User: What chemical problem does this site on ThiS, a sulfur carrier protein from Mucispirillum, pose for a nanobody?

Target: MNVKINGENHTFNDNITLENIIKELNITINSIVAEVNGQVITKEKFSNTVIKDNDVIELIKFVGGG

Starting binder: QVQLVESGGGLVQAGGSLRLSCAASGSTSSIRLMGWYRQAPGKQRDFLAVISRIGSALYADSVKGRFTISRDNAKNTAYLQMNSLKVEDTAVYYCAAGLAGLEDGVYWGQGTQVTVSS

Structure prediction before any mutation:
């Protein structure tokens, strides 16, 4: 499936979570907040957020949720 | 590249309300997230709320139901409506901005004092 992350196209397996995408991109997830199609997702929810084909993801340095 | 200026702080009695504003200037088209934090003397800076450009918001449990974050994208301004204020809400309140991409860190304002008296 195809997703756009920080303005760049990426290809992943179906049913991948946001947490696994961040790990595959070799990104340190401390102090990151994500937008998935504009919805704010904090670190605590990365493992429960399943990414869909053509999703638009923004990974942002931000100190979220404490 | 981004500057944040908070306003609206002051002295308020417990049970009262205040509305804080955070005006962003500079390279504001890069701002994705705006948020609010607070820091009481001798304590760590605590997360309160964050809002996306489309209005998706999240809150810390300690303020959920009492505080409301909003933003006006045309004015590059975020707001924090604080209701049912308690003495323990006394702190310096900071605006924060998160930009697109991972190269920049979080941008912070200088803070505005909120003092809640009993």
């Amino acid at each position: 499936m195809n997703v756009k992350i920080n303005g760049e196209n990426h290809t992943f397996n179906d049913n991948i979570t946001l947490e696994n995408i961040i790990k595959e991109l070799n990104i340190t997830i401390n102090s990151i907040v994500a937008e998935v199609n504009g919805q704010v997702i904090t670190k605590e929810k990365f493992s429960n957020t399943v990414i869909k084909d053509n999703d638009v993801i923004e990974l942002i340095k931000f100190v979220g949720g404490g | 590249q981004v500057q944040l200026v908070e306003s609206g702080g002051g002295l308020v009695q417990a049970g009262g309300s205040l509305r804080l504003s955070c005006a962003a200037s500079g390279s504001t088209s890069s701002i994705r997230l705006m948020g609010w934090y607070r820091q009481a003397p001798g304590k760590q800076r605590d997360f309160l709320a964050v809002i996306s450009r489309i209005g998706s918001a999240l809150y810390a449990d300690s303020v959920k139901g009492r505080f409301t974050i909003s933003r006006d994208n045309a004015k590059n301004t975020a707001y924090l409506q604080m209701n049912s204020l308690k003495v323990e809400d006394t702190a310096v309140y900071y605006c924060a901005a998160g930009l697109a991409g991972l190269e920049d860190g979080v941008y912070w304002g200088q803070g505005t004092q909120v003092t809640v008296s009993s």

Reply: The binder must cover greasy side chains, including the target's Ile60, Phe62 and Val63, while accommodating nearby charges and exposed backbone. Burying a polar group without a partner costs energy. Nothing here has been made or tested; all structures and binding effects are predictions. Numbering is sequential along each chain.

User: Say the first trial puts Ala100Gly and Val106Ile into the binder's CDR3. Gain, loss, or no real change?

Reply: No real change is predicted, so the starting binder remains the parent sequence. Ile106 keeps valine's contact with target Phe62 and adds Val63, while position 100 only grazes the target either way.

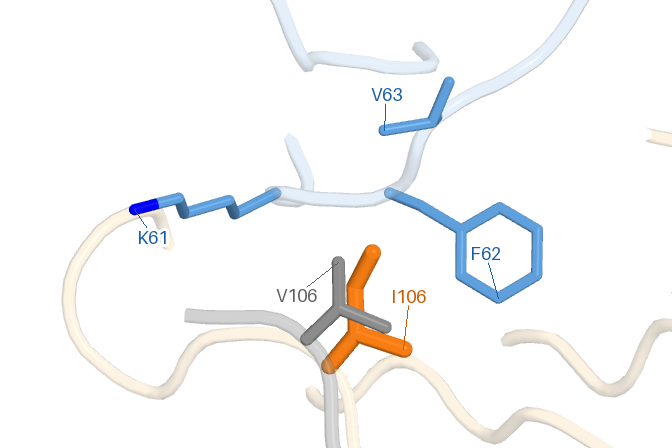
Val106Ile beside target Lys61, Phe62 and Val63, with the old side chain gray, the new orange and the target blue. Here and below, any dashes link polar atoms that lie close in one sampled model; the discussion ignores those that don't recur across predictions.

User: Do Leu58Gln and Val106Phe together reduce affinity?

Reply: No, predicted affinity increases, and both enter the parent sequence. In CDR2, Gln58 keeps leucine's contacts with target Val40 and Thr42, and its amide adds hydrogen bonds to Lys45 and the Val40 backbone. Phe106 extends beyond target Phe62 to Lys61 and Val63. Either substitution could be responsible.

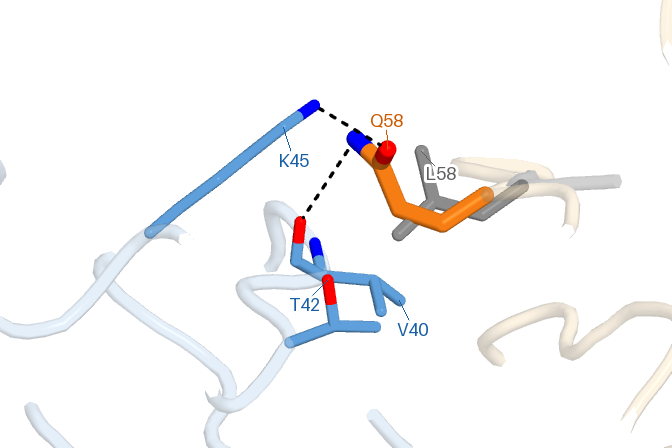
Leu58Gln with target Val40, Thr42 and Lys45.

User: Does the Leu33Tyr, Ser56Thr variant enhance binding?

Reply: No, predicted binding falls sharply. In CDR1, Leu33 lies against target Val33, Glu35, Ile60 and Phe62; in CDR2, Ser56 hydrogen-bonds to target Gln39 and the Val40 backbone. Extra bulk might disturb either, but the variant cannot be placed reliably, so its contacts are unknown.

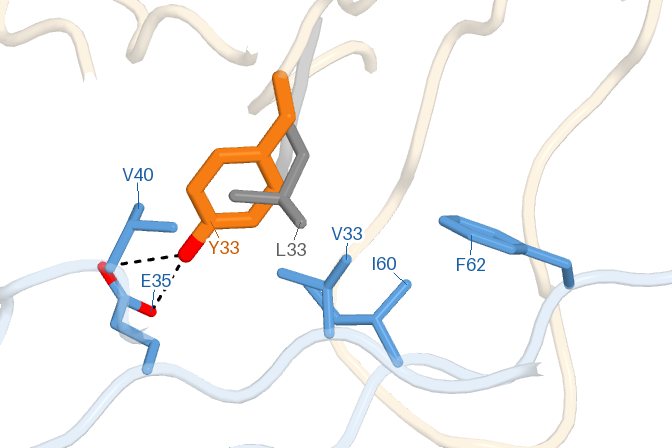
Leu33Tyr with target Val33, Glu35, Ile60 and Phe62.

User: Is Leu99Trp with Gly101Ala an improvement over the parent sequence?

Reply: No, it is a predicted step backward. In CDR3, tryptophan only skims the target near Ile60, much as leucine does. Gly101's backbone hydrogen bond to target Glu58 disappears with alanine. The loop may need glycine's flexibility, though the pair obscures the cause.

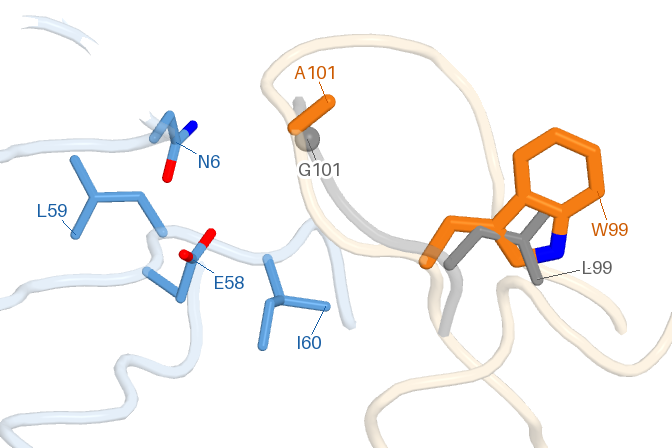
Gly101Ala and Leu99Trp near target Glu58, Leu59 and Ile60.

User: Should Gln58Leu and Gly98Ala go into affinity maturation?

Reply: Not as a pair; they are expected to undermine binding. In CDR3, Ala98 turns glycine's light touch on target Phe62 into packing. However, leucine cannot make Gln58's hydrogen bonds to target Lys45 and Val40, and binder Arg32 loses a salt bridge to target Glu58. Those polar losses plausibly dominate.

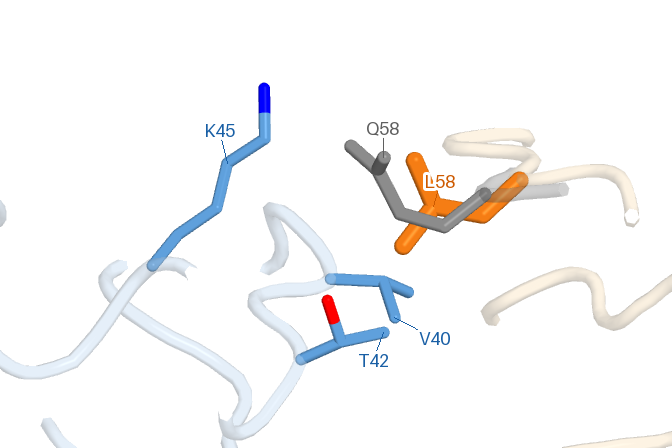
Gln58Leu with target Val40, Thr42 and Lys45.

User: Is it correct that Leu102Phe outperforms the parent sequence?

Reply: No, predicted performance is on par, and leucine stays. Both CDR3 side chains meet target Ile27, Ile32 and Ile60, with the ring trading Leu59 for Lys61. This patch seems to accept either hydrophobic shape.

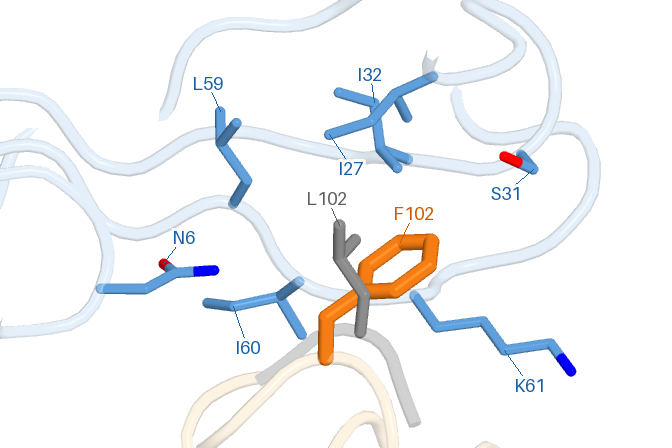
Leu102Phe among target Ile27, Ile32, Leu59, Ile60 and Lys61.

User: Say we engineer Ser52Val into CDR2. Gain, loss, or no real change?

Reply: A large predicted loss. Serine hydrogen-bonds to the backbone of target Gly38. Valine gives that up and sets nonpolar carbon against target Val40 and the charged Glu35, probably leaving polar groups poorly partnered.

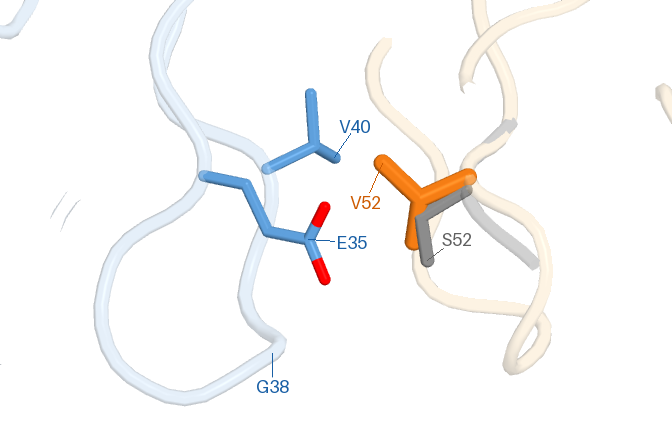
Ser52Val with target Glu35, Gly38 and Val40.

User: Does Ser52Asn reduce affinity?

Reply: No, predicted affinity rises greatly, and Asn52 joins the parent sequence. It keeps the bond to target Gly38, adds one to Glu35 and rests against Val40. Valine reaches Glu35 and Val40 too, so the advantage likely lies in the amide's hydrogen bonding.

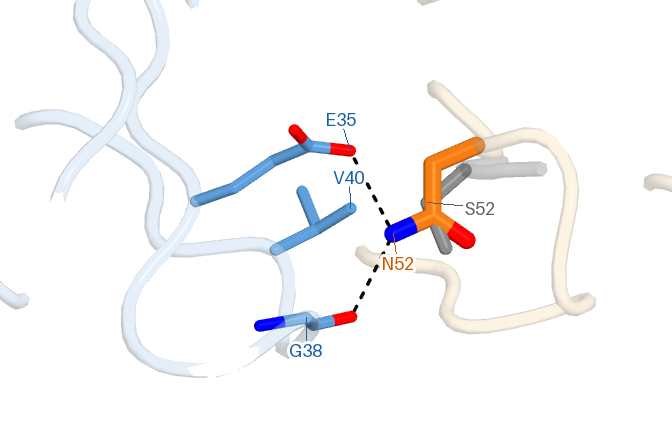
Ser52Asn with target Glu35, Gly38 and Val40.

User: Does Arg32Gln, in CDR1, enhance binding?

Reply: No, modelled binding is essentially unaltered, so arginine stays. Its salt bridge with target Glu35 becomes a neutral hydrogen bond, while binder Asp104 gains a salt bridge to target Lys61. The positive charge appears dispensable.

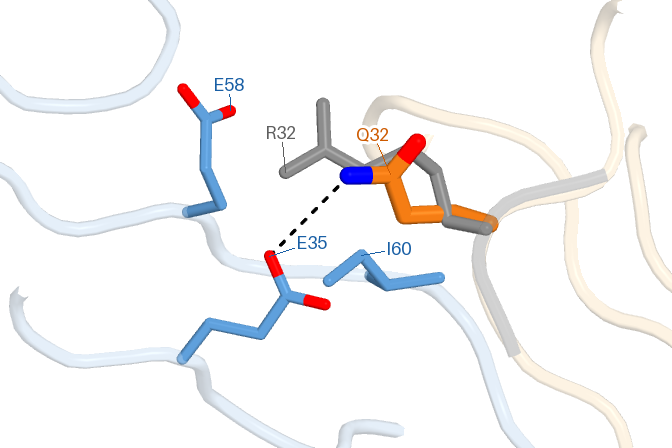
Arg32Gln with target Glu35, Glu58 and Ile60.

User: Is Arg32Ser with Gly98Ala an improvement?

Reply: Yes, a predicted improvement, and both enter the parent sequence. Serine gives up the salt bridge and only brushes target Glu35. Ala98 and the binder's framework Phe47 now meet target Phe62, and binder Asp104 pairs with target Lys61. Snugger enclosure of Phe62 may help, but neither substitution is tried alone.

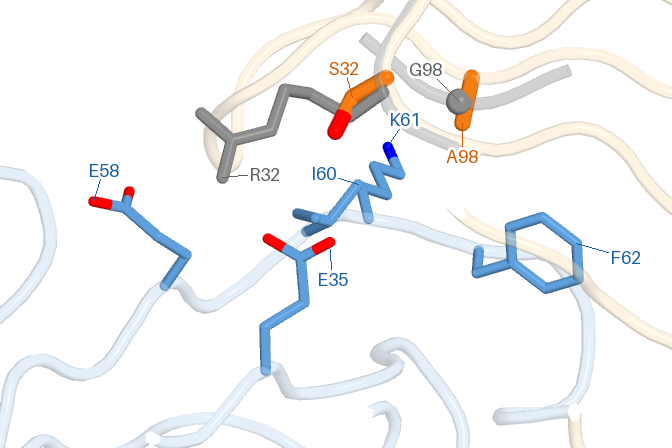
Arg32Ser and Gly98Ala near target Glu35, Ile60 and Phe62.

User: Should Phe106His go into affinity maturation?

Reply: No, it is predicted to undermine binding severely. Phenylalanine lies against target Phe62 and Val63, whereas histidine leaves Phe62 and hardly reaches Lys61 or Val63. A smaller, more polar ring seems poorly suited to this greasy surface.

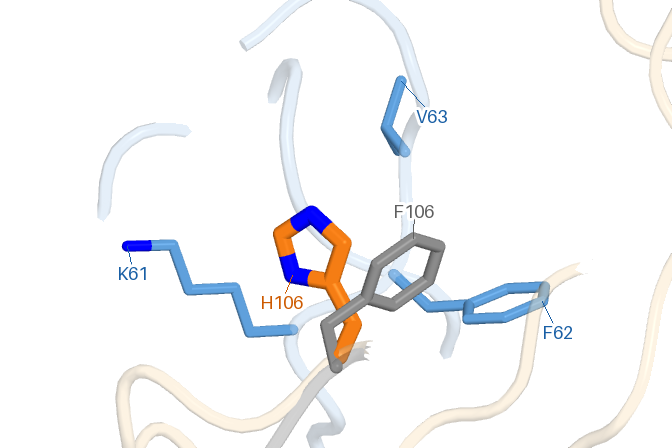
Phe106His with target Lys61, Phe62 and Val63.

User: Is it correct that Ala98Gly with Phe106Thr outperforms the parent sequence?

Reply: No, it underperforms in the prediction. Thr106 still touches target Phe62 and hydrogen-bonds to the Val63 backbone, but Gly98 only grazes Phe62, and binder Phe47 loses it. The new bond apparently cannot offset the thinner packing.

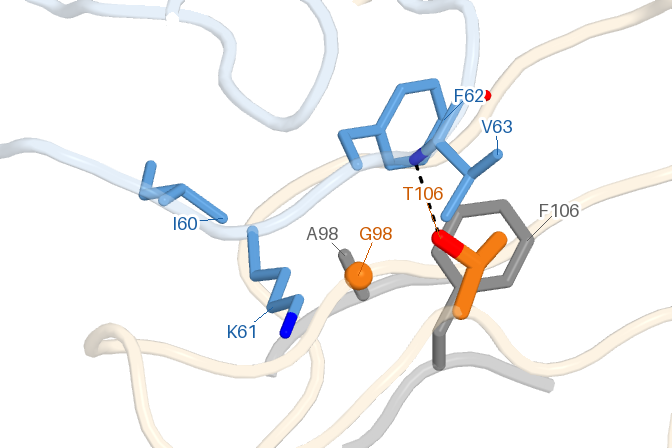
Phe106Thr and Ala98Gly near target Lys61, Phe62 and Val63.

User: Say we introduce Phe106Trp. Gain, loss, or no real change?

Reply: A large computed loss. Tryptophan contacts target Lys61 and Val63 but gives up Phe62, as does binder Phe47. Taken with histidine, this suggests that fit matters more than aromaticity alone.

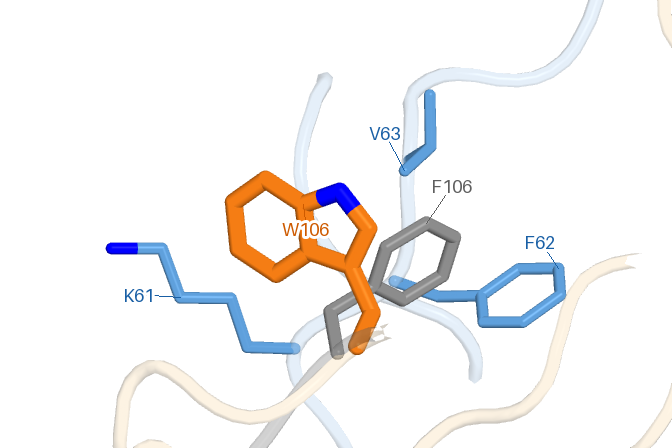
Phe106Trp with target Lys61, Phe62 and Val63.

User: Do Ser56Thr and Phe106Ser reduce affinity?

Reply: Yes, predicted affinity drops steeply. Thr56 swaps serine's bond to the target's Val40 backbone for one to Gly38. Ser106 bonds to the target's Lys61 backbone but abandons Phe62. That echoes histidine and tryptophan, though Thr56 may share the blame.

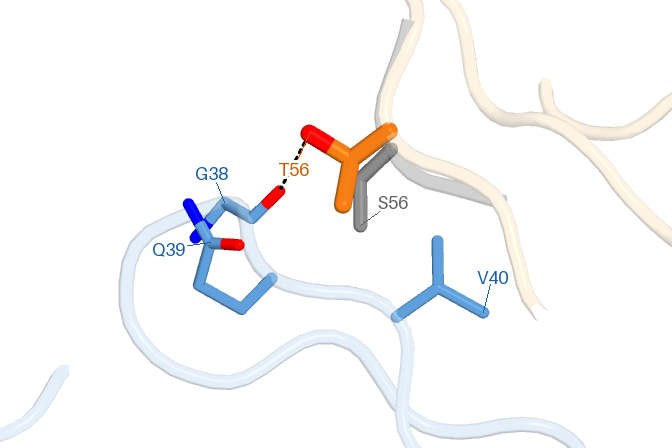
Ser56Thr with target Gly38, Gln39 and Val40.

User: Does Gly35Leu, in CDR1, enhance binding?

Reply: No, it greatly reduces predicted binding. Leucine presses against target Phe62, which glycine scarcely reaches, but binder Leu33 and Tyr37 lose that ring. Glycine probably leaves the space that Phe62 occupies.

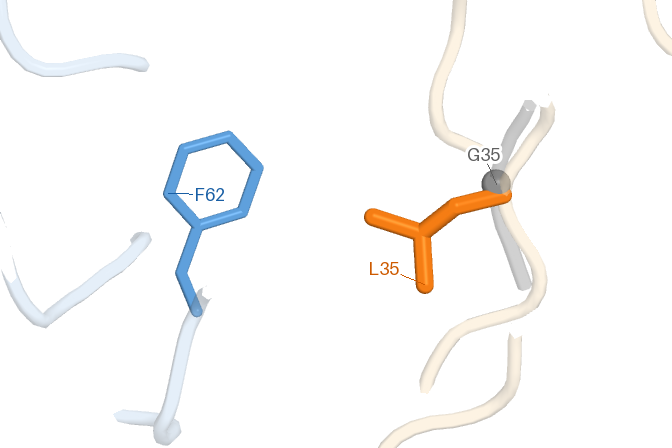
Gly35Leu beside target Phe62.

User: Is Ala98Arg an improvement over the parent sequence?

Reply: No, it is a large predicted step backward. Arginine keeps alanine's contact with target Phe62, adds Ile60 and Lys61, and hydrogen-bonds to the Lys61 backbone. Meanwhile, binder Gly101 loses its backbone bond to Lys61, and binder Trp108 loses target Val63. A long, charged side chain likely crowds this spot.

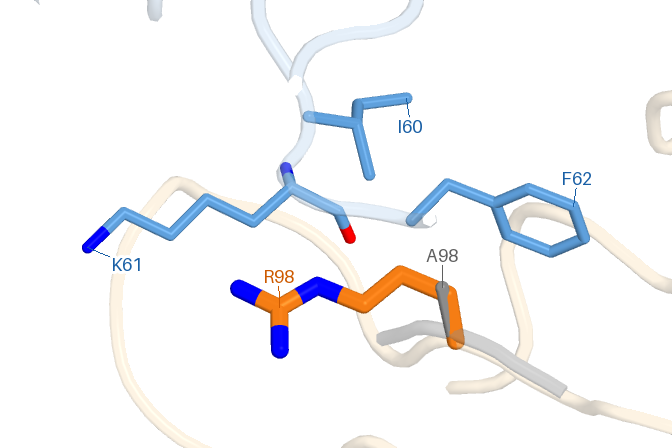
Ala98Arg with target Ile60, Lys61 and Phe62.

User: Which design is best overall?

Reply: The one carrying Arg32Ser, Ser52Asn, Leu58Gln, Gly98Ala and Val106Phe. It is predicted to bind far better than the starting binder, with a confidently modelled interface.

Final binder: QVQLVESGGGLVQAGGSLRLSCAASGSTSSISLMGWYRQAPGKQRDFLAVINRIGSAQYADSVKGRFTISRDNAKNTAYLQMNSLKVEDTAVYYCAAALAGLEDGFYWGQGTQVTVSS

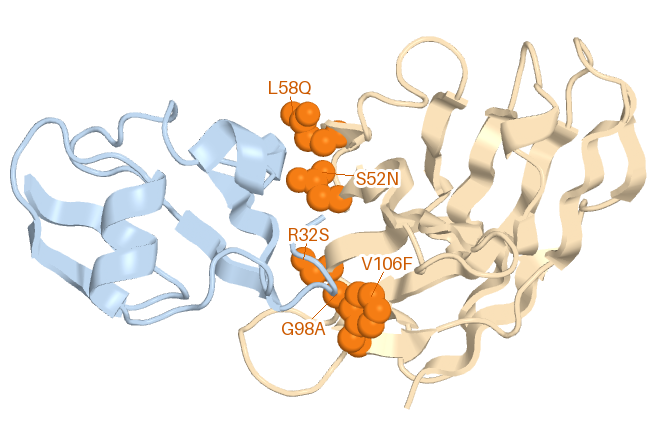
The final complex, with the target pale blue, the binder pale orange and side chains that differ from the start as orange spheres.

User: What does this target want from a binder?

Reply: The predictions favor a fitted hydrophobic pocket around target Phe62, lined by binder Leu33, Tyr37, Phe47, Val50, Ala98 and Phe106, with Gly35 leaving room. Leucine or phenylalanine at binder position 102 covers the patch around target Ile27.

In CDR2, they favor hydrogen-bonding side chains: Asn52 for target Glu35 and Gly38, and, with less direct evidence, Ser56 for the Val40 backbone and Gln58 for that backbone and Lys45. Binder position 32 needs no positive charge.

They argue against valine at binder position 52, bulk at 35 or 98, and polar or oversized replacements for Phe106. Added contacts tend not to pay when they cost the packing around target Phe62 or existing hydrogen bonds.